# Side-chain replacements in an antibody against a DUF4160 protein

The binder, an antibody Fv, covered a surface of strands and loops on a DUF4160 domain-containing protein from Rhodospirillaceae. Every structure and effect reported here came from computation, and none was measured.

Target sequence: MPTLLVFNGFKLRLYFGDHGVPHVHLISADCAAVIAIETGEVITGDAPAAALETAHAYVAANRDALLTLWRK

Starting design: VH: EVQLLESGGGLVQPGGSLRLSCAASGFTSRLSAMAWVRQAPGKGLEWVSRIWLSTGNTHYADSVKGRFTISRDNSKNTLYLQMNSLRAEDTAVYYCAGQEKDYDEDGYQKILSGFAHWGQGTLVTVSS VL: DIQMTQSPSSLSASVGDRVTITCRASQSVSDNLAWYQQKPGKAPKLLIYKASTLQTGVPSRFSGSGSGTEFSLTISGLQPDDFATYYCQQDYTNLLTFGQGTKVEIK

The two are predicted to dock like this:
């Protein structure tokens, strides 16, 4: 379960052995969202727009590395 | 314990409007989302709408989008469903439902599947 | 929209039987799958969440399994109290869907 990024009370995480389309979790004390690696879109959940923007930028910049991690 | 109580159901003509309420009490801080789920007589469950309590963002089933509005009055712990342009196929028992937060070992929220809390339902009948 | 298809639509079984209900998703829903029990005139009751996690207060004879597109609910040692309709529900997307339900009748 690598933590990919920590920012402003949020964490972005990938869980090994997870199912479905490749995705990461954006989590905080108050909310959680699941973001598709290939599209950067929110699959489910919700988070403030600023946190989603940061997560989307990270996913876009690191897509290939994240897909490699997902497939392990 | 979270307790949910719906009200506002009744008989209404096609094209009419009705507002449902759901009073929430108990440990409502446990909730990540609230939703409306309906069940037509003799039929299965159909999700209608959900509101995420942290952000206030809303989502709707295609069958009600543009006609129904989910909202919450945070000061009263009350969930609403404003139903406009009602049709015969909207006839159903309407349930208020609550989704709990889930936390990982670090204390961060994770999305929990399923609705653990349900009201008793309120009947809406759309008939001329 | 993710379609959830349950089978069978109904079944009859005896007290003490092992009963399995299946739920198939039109696309992967990961483990974001819940099971509900509903008795006539009552609100649904959450039995299982996250595909296999038993809700507090639910008897251990209920179990859930599966991930991705195929899931099952198993009742081991069916009791008279288990006469009900069972629904699966995905919460993988923000557009939730239920299966059409499975009615379990006690012989």

Numbering runs sequentially along each chain rather than by an antibody scheme. Initially, CDR-H3 reached the target's Lys11 and Arg13 and the stretch from Ile27 to Ala33. CDR-H2 lay against target residues 45 to 48, CDR-L3 against 43 to 45, and CDR-L1 against 18 to 20.

## Variant 1

Were the binder to take on heavy glutamine 109 to phenylalanine, light serine 30 to aspartate and light threonine 93 to arginine, the predicted result would be a large improvement in binding.

Heavy Phe109 gave up a hydrogen bond to the target's Cys31 backbone but extended its packing to Ala32. Light Asp30 shifted from the target's Asp18 and His19 to Gly20 and Val21. Where threonine had only grazed the surface, light Arg93 formed a salt bridge with target Glu41 and a backbone hydrogen bond with Ile43. All three were carried forward, their individual shares unresolved.

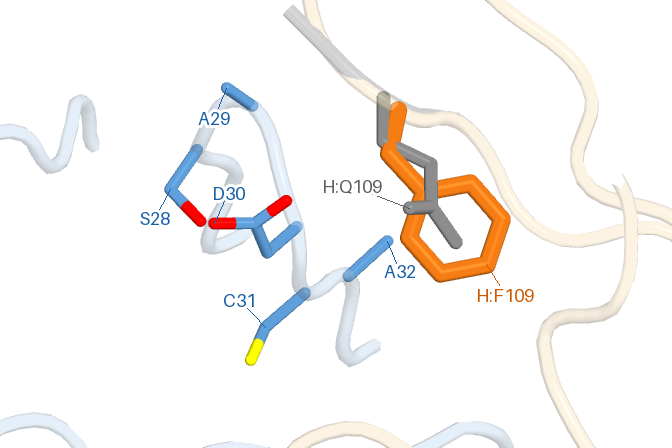
Heavy glutamine 109 to phenylalanine beside target Ser28 to Ala32, with the old side chain gray, the new one orange and target residues blue. Each close-up shows one of several predicted models, with close polar atoms joined by dashes; the discussion ignores those that don't recur across predictions.

## Variant 2

The binder bearing light arginine 93 to glycine was predicted to engage the target less tightly than the running best did. Glycine kept the backbone bond to target Ile43 but lost the Glu41 salt bridge, suggesting that the charged side chain mattered. Arginine stayed.

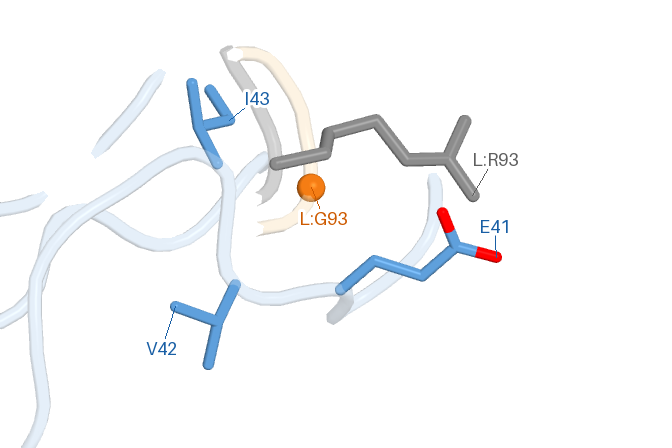
Light arginine 93 to glycine near target Glu41, Val42 and Ile43.

## Variant 3

The computed verdict on light aspartate 30 to tyrosine, light asparagine 32 to isoleucine and light aspartate 91 to alanine was essentially unchanged binding.

Light Tyr30 packed against target Val21 without the former hydrogen bond, light Ile32 settled against target Ile43 and Thr44, and position 91 remained peripheral. Gains and losses may have cancelled, and none was kept.

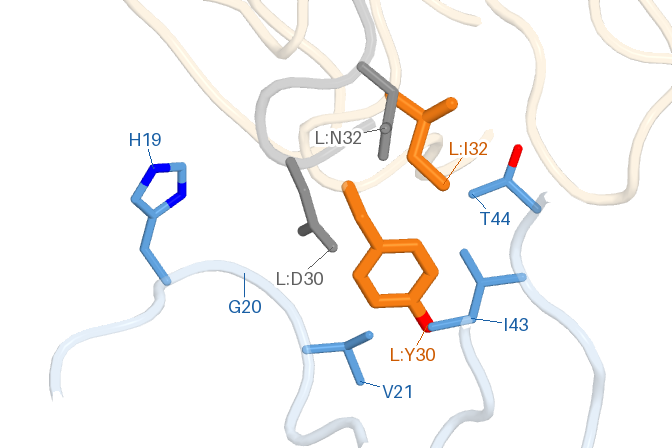
Light aspartate 30 to tyrosine and asparagine 32 to isoleucine near target Val21, Ile43 and Thr44.

## Variant 4

Against the target, heavy serine 54 to glycine made for a roughly unchanged binder in the model. Serine's packing against target Asp30 faded, while heavy Lys110 gained contact with target Tyr15. The serine seemed dispensable but remained in the running best.

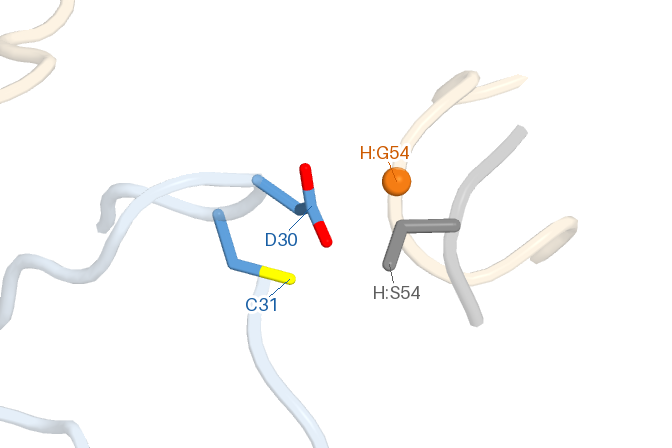
Heavy serine 54 to glycine beside target Asp30 and Cys31.

## Variant 5

Due to heavy aspartate 106 to glycine, heavy tyrosine 108 to arginine and light aspartate 30 to glutamate, the predicted interaction was undermined.

Heavy Asp106 and Asp104 both lost their salt bridges to target Arg13. Heavy Arg108 exchanged the target's Lys11 and Ser28 for Tyr15, and light Glu30 lacked the hydrogen bond to target Val21. Removing an acid and adding a base probably suited this positive patch poorly. The set was dropped.

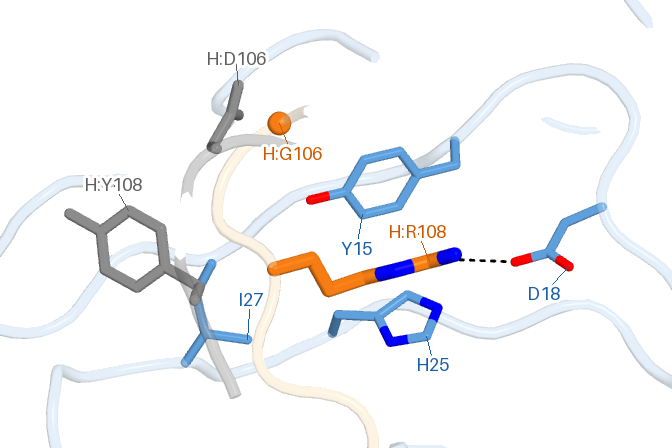
Heavy tyrosine 108 to arginine and aspartate 106 to glycine near target Tyr15 and Ile27, with the old binder laid onto the new pose.

## Variant 6

Were the binder to take on light arginine 93 to leucine, the expected result would be a large loss of binding, so arginine was retained.

Leucine preserved the backbone bond to target Ile43 and packed against Glu41, but could not pair with its charge. Covering a carboxylate with hydrocarbon is costly, which may explain why leucine fared worse than glycine.

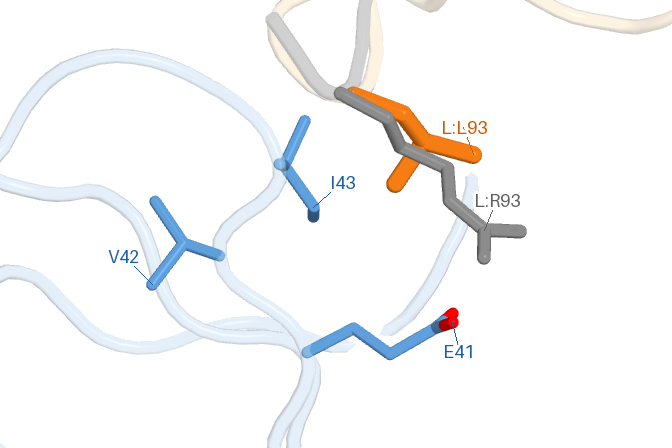
Light arginine 93 to leucine near target Glu41, Val42 and Ile43.

## Variant 7

The binder bearing heavy aspartate 104 to tyrosine, light aspartate 91 to glutamine and light asparagine 94 to threonine was predicted to engage less tightly than the running best, which stood.

Heavy Tyr104 traded the salt bridge with target Arg13 for packing and hydrogen bonding with Tyr15. Light Thr94 lost asparagine's bond to the target's Gly45 backbone, while light Gln91 stayed marginal. Either lost polar link could have contributed.

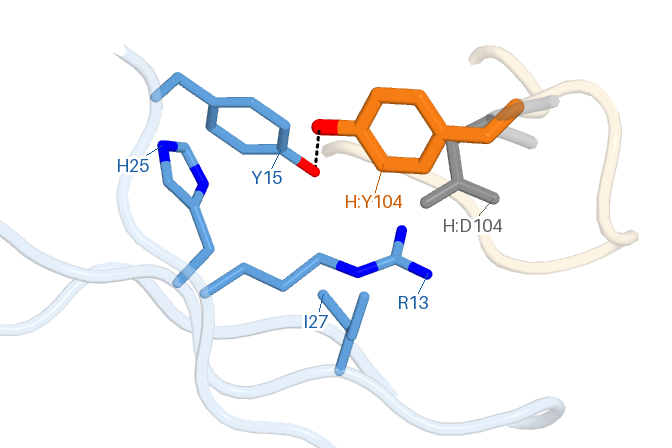
Heavy aspartate 104 to tyrosine near target Arg13 and Tyr15.

## Variant 8

The modelled verdict on heavy threonine 55 to valine was reduced binding. Valine, similar in shape, still packed against target Asp46, Ala47 and Pro48, but lacked the hydroxyl that had bonded to Asp46. Heavy Asn57 also lost its bond to that aspartate, and new bonds from heavy residues 54 to 56 apparently did not compensate. Threonine stayed.

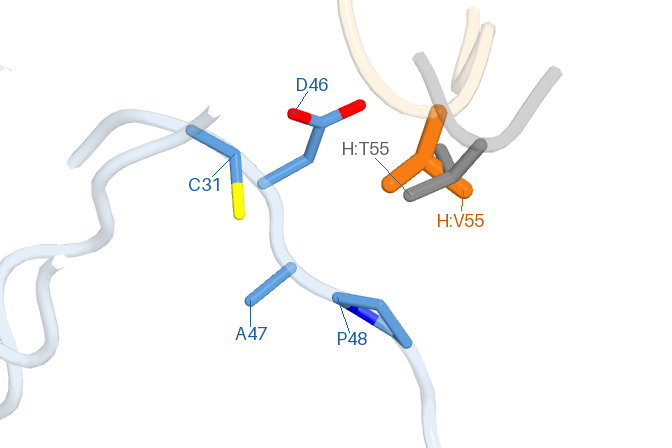
Heavy threonine 55 to valine beside target Asp46, Ala47 and Pro48.

## Variant 9

Against the target, heavy tryptophan 52 to phenylalanine with heavy tyrosine 108 to leucine made for a better binder in the prediction, and both were adopted.

Heavy Phe52 still covered target Gly45 and Asp46, and heavy Leu108 kept target Lys11 and Ile27 while releasing Ser28. Heavy Lys101 gained a salt bridge with target Asp30, and heavy Lys110 reached target Tyr15 and His25. Smaller side chains may have let CDR-H3 settle differently, although similar lysine contacts had brought no net gain in variant 3.

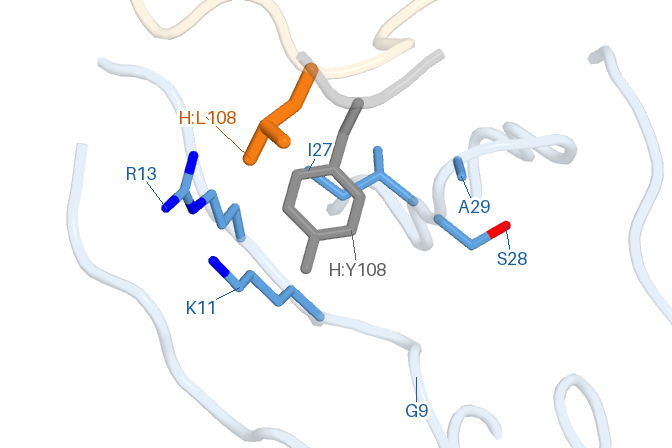
Heavy tyrosine 108 to leucine near target Lys11, Arg13, Ile27 and Ser28.

## Variant 10

Due to heavy lysine 101 to proline and light aspartate 91 to alanine, the modelled interaction was severely undermined, and neither was kept.

Proline removed the salt bridge to target Asp30 and may have distorted CDR-H3. Light Ala91 remained marginal and had been tolerated within variant 3, making proline the likelier cause.

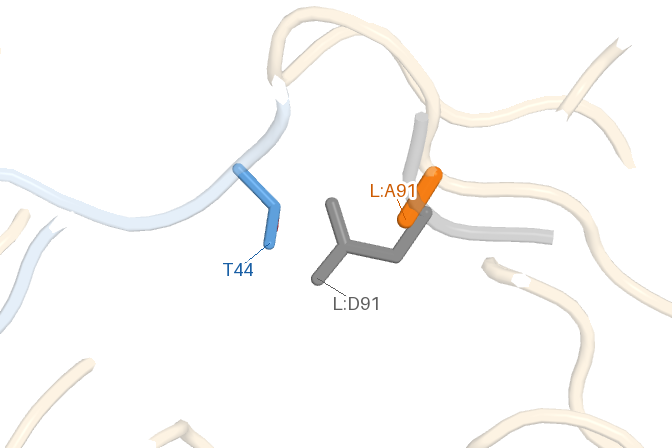
Light aspartate 91 to alanine near target Thr44.

## Variant 11

Were the binder to take on heavy phenylalanine 109 to tyrosine, heavy isoleucine 111 to phenylalanine and light tyrosine 92 to arginine, the predicted result would be a loss of binding.

Heavy Tyr109 kept the same packing and restored a backbone bond to target Ser28. Heavy Phe111 only brushed the surface, like the isoleucine, and light Arg92 still lay against target Ile43. These contacts did not explain the decline, and the set was discarded.

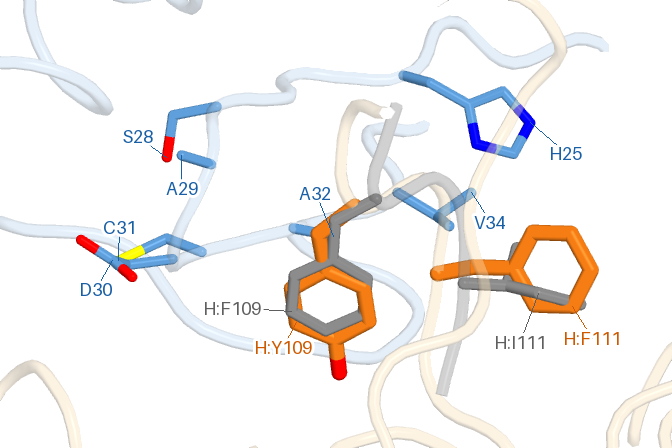
Heavy phenylalanine 109 to tyrosine and isoleucine 111 to phenylalanine near target Ser28 to Ala32 and Val34.

## Variant 12

The binder bearing heavy methionine 34 to leucine, heavy phenylalanine 109 to leucine and heavy lysine 110 to leucine was expected to engage far less tightly than the running best, which stood.

Heavy position 34 lay off the interface throughout. Heavy Leu109 bonded to the target's Ser28 backbone but no longer covered Asp30, and heavy Leu110 lost lysine's hold on target Tyr15 and His25. These CDR-H3 losses were plausible causes, though neither was isolated.

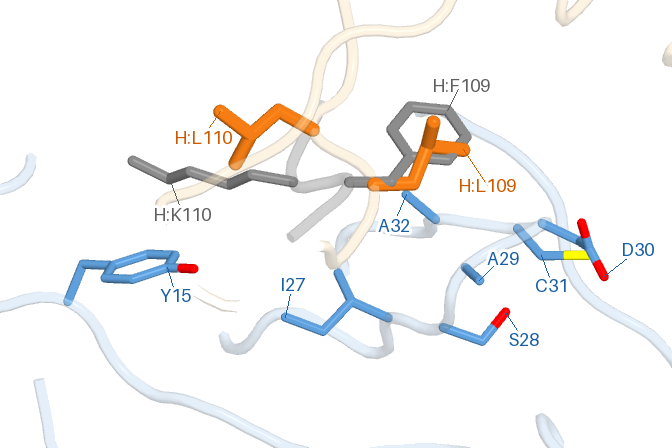
Heavy phenylalanine 109 and lysine 110, each to leucine, near target Tyr15 and Ile27 to Ala32.

## Variant 13

The computed verdict on heavy phenylalanine 109 to methionine with light aspartate 30 to valine was reduced binding, and both were dropped.

Each kept its predecessor's packing, and methionine added the backbone bond to target Ser28. However, heavy Lys101 lost target Asp30, and heavy Asp104 and Lys110 lost target Tyr15. A rigid ring might have supported the loop better than flexible methionine.

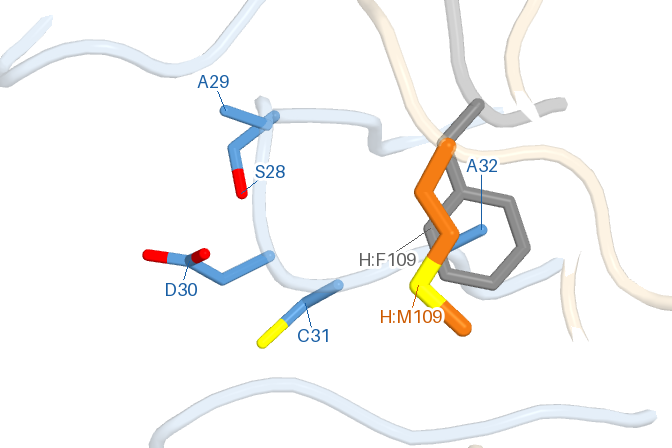
Heavy phenylalanine 109 to methionine beside target Ser28 to Ala32.

## Variant 14

Against the target, heavy phenylalanine 52 to tyrosine with heavy leucine 108 to isoleucine made for a binder of about the same predicted strength.

Heavy Tyr52 covered target Gly45 and Asp46 as before, while heavy Ile108 kept target Ile27 but lost Lys11. These conservative replacements seemed tolerated but were not adopted.

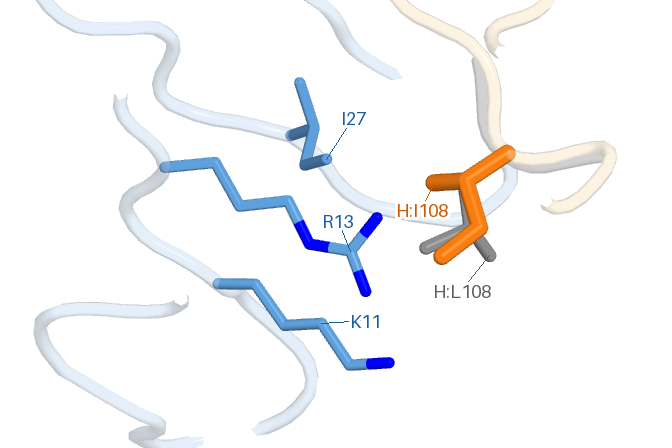
Heavy leucine 108 to isoleucine near target Lys11, Arg13 and Ile27.

## Variant 15

Due to heavy serine 54 to glycine, now on the background from variant 9, the predicted interaction was reinforced, and glycine was kept.

Packing against target Asp30 faded again, but this time heavy Leu108 reached target Arg13 and heavy Lys110 formed a salt bridge with target Asp18. Since the same replacement had been neutral in variant 4, its benefit appeared indirect and dependent on the surrounding residues.

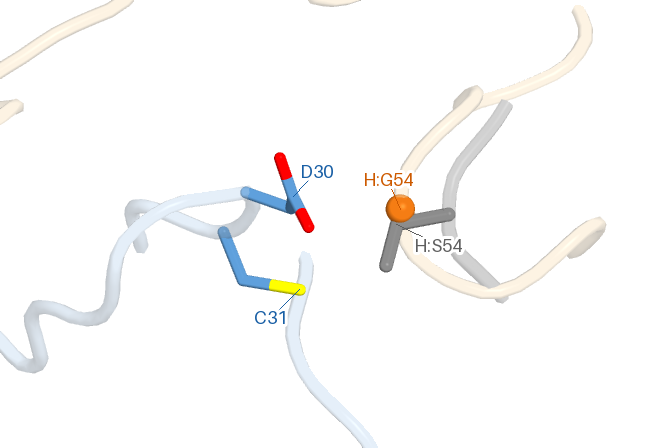
Heavy serine 54 to glycine beside target Asp30 and Cys31.

## Variant 16

Were the binder to take on heavy phenylalanine 52 to leucine, light tyrosine 92 to histidine and light asparagine 94 to leucine, the predicted result would be a large loss of binding.

Heavy Leu52 no longer covered target Gly45, and light Leu94 packed there without asparagine's hydrogen bond. Light His92 still touched target Ile43. The lysine salt bridges to target Asp30 and Asp18 also vanished, suggesting a wider disturbance. None was retained.

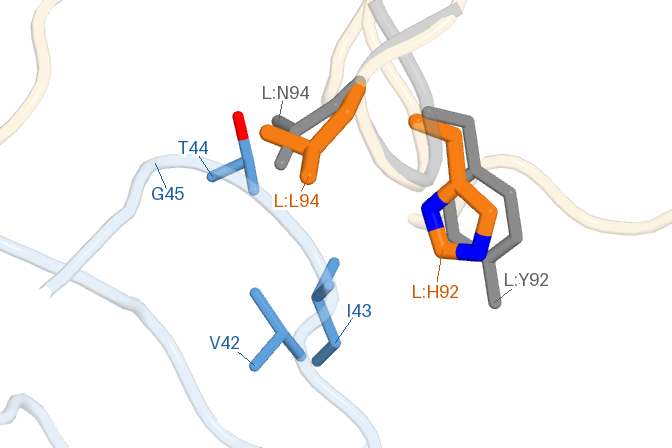
Light asparagine 94 to leucine and tyrosine 92 to histidine near target Val42 to Gly45.

## What the target asked of a binder

Variant 15 was the overall best, with a confidently modelled interface and much better predicted binding than the start. It carried heavy Phe52, Gly54, Leu108 and Phe109, and light Asp30 and Arg93.

Final design: VH: EVQLLESGGGLVQPGGSLRLSCAASGFTSRLSAMAWVRQAPGKGLEWVSRIFLGTGNTHYADSVKGRFTISRDNSKNTLYLQMNSLRAEDTAVYYCAGQEKDYDEDGLFKILSGFAHWGQGTLVTVSS VL: DIQMTQSPSSLSASVGDRVTITCRASQSVDDNLAWYQQKPGKAPKLLIYKASTLQTGVPSRFSGSGSGTEFSLTISGLQPDDFATYYCQQDYRNLLTFGQGTKVEIK

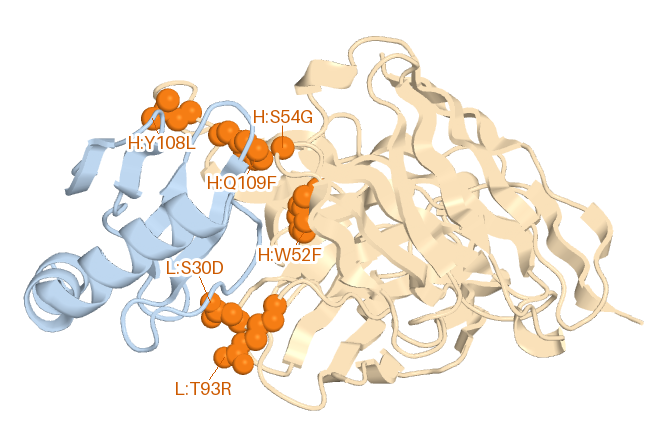
The final complex, with the target pale blue, the binder pale orange and side chains that differ from the start as orange spheres.

Single replacements gave the clearest evidence: the predictions favored arginine at light 93 opposite target Glu41, threonine's hydroxyl at heavy 55 for target Asp46, and, in the later background, glycine at heavy 54.

Grouped replacements suggested further preferences. These were aspartates at heavy 104 and 106 facing target Arg13, lysines at heavy 101 and 110 facing target Asp30 and Asp18, and asparagine at light 94 for the target's Gly45 backbone. Packing appeared best served by an aromatic ring at heavy 52 over target Gly45, a branched aliphatic residue at heavy 108 against target Ile27, and phenylalanine at heavy 109 over target Asp30 to Ala32.

The predictions disfavored proline at heavy 101, exchanging an acid for a base near target Arg13, and substituting hydrocarbon for the polar partners of the target's acidic residues.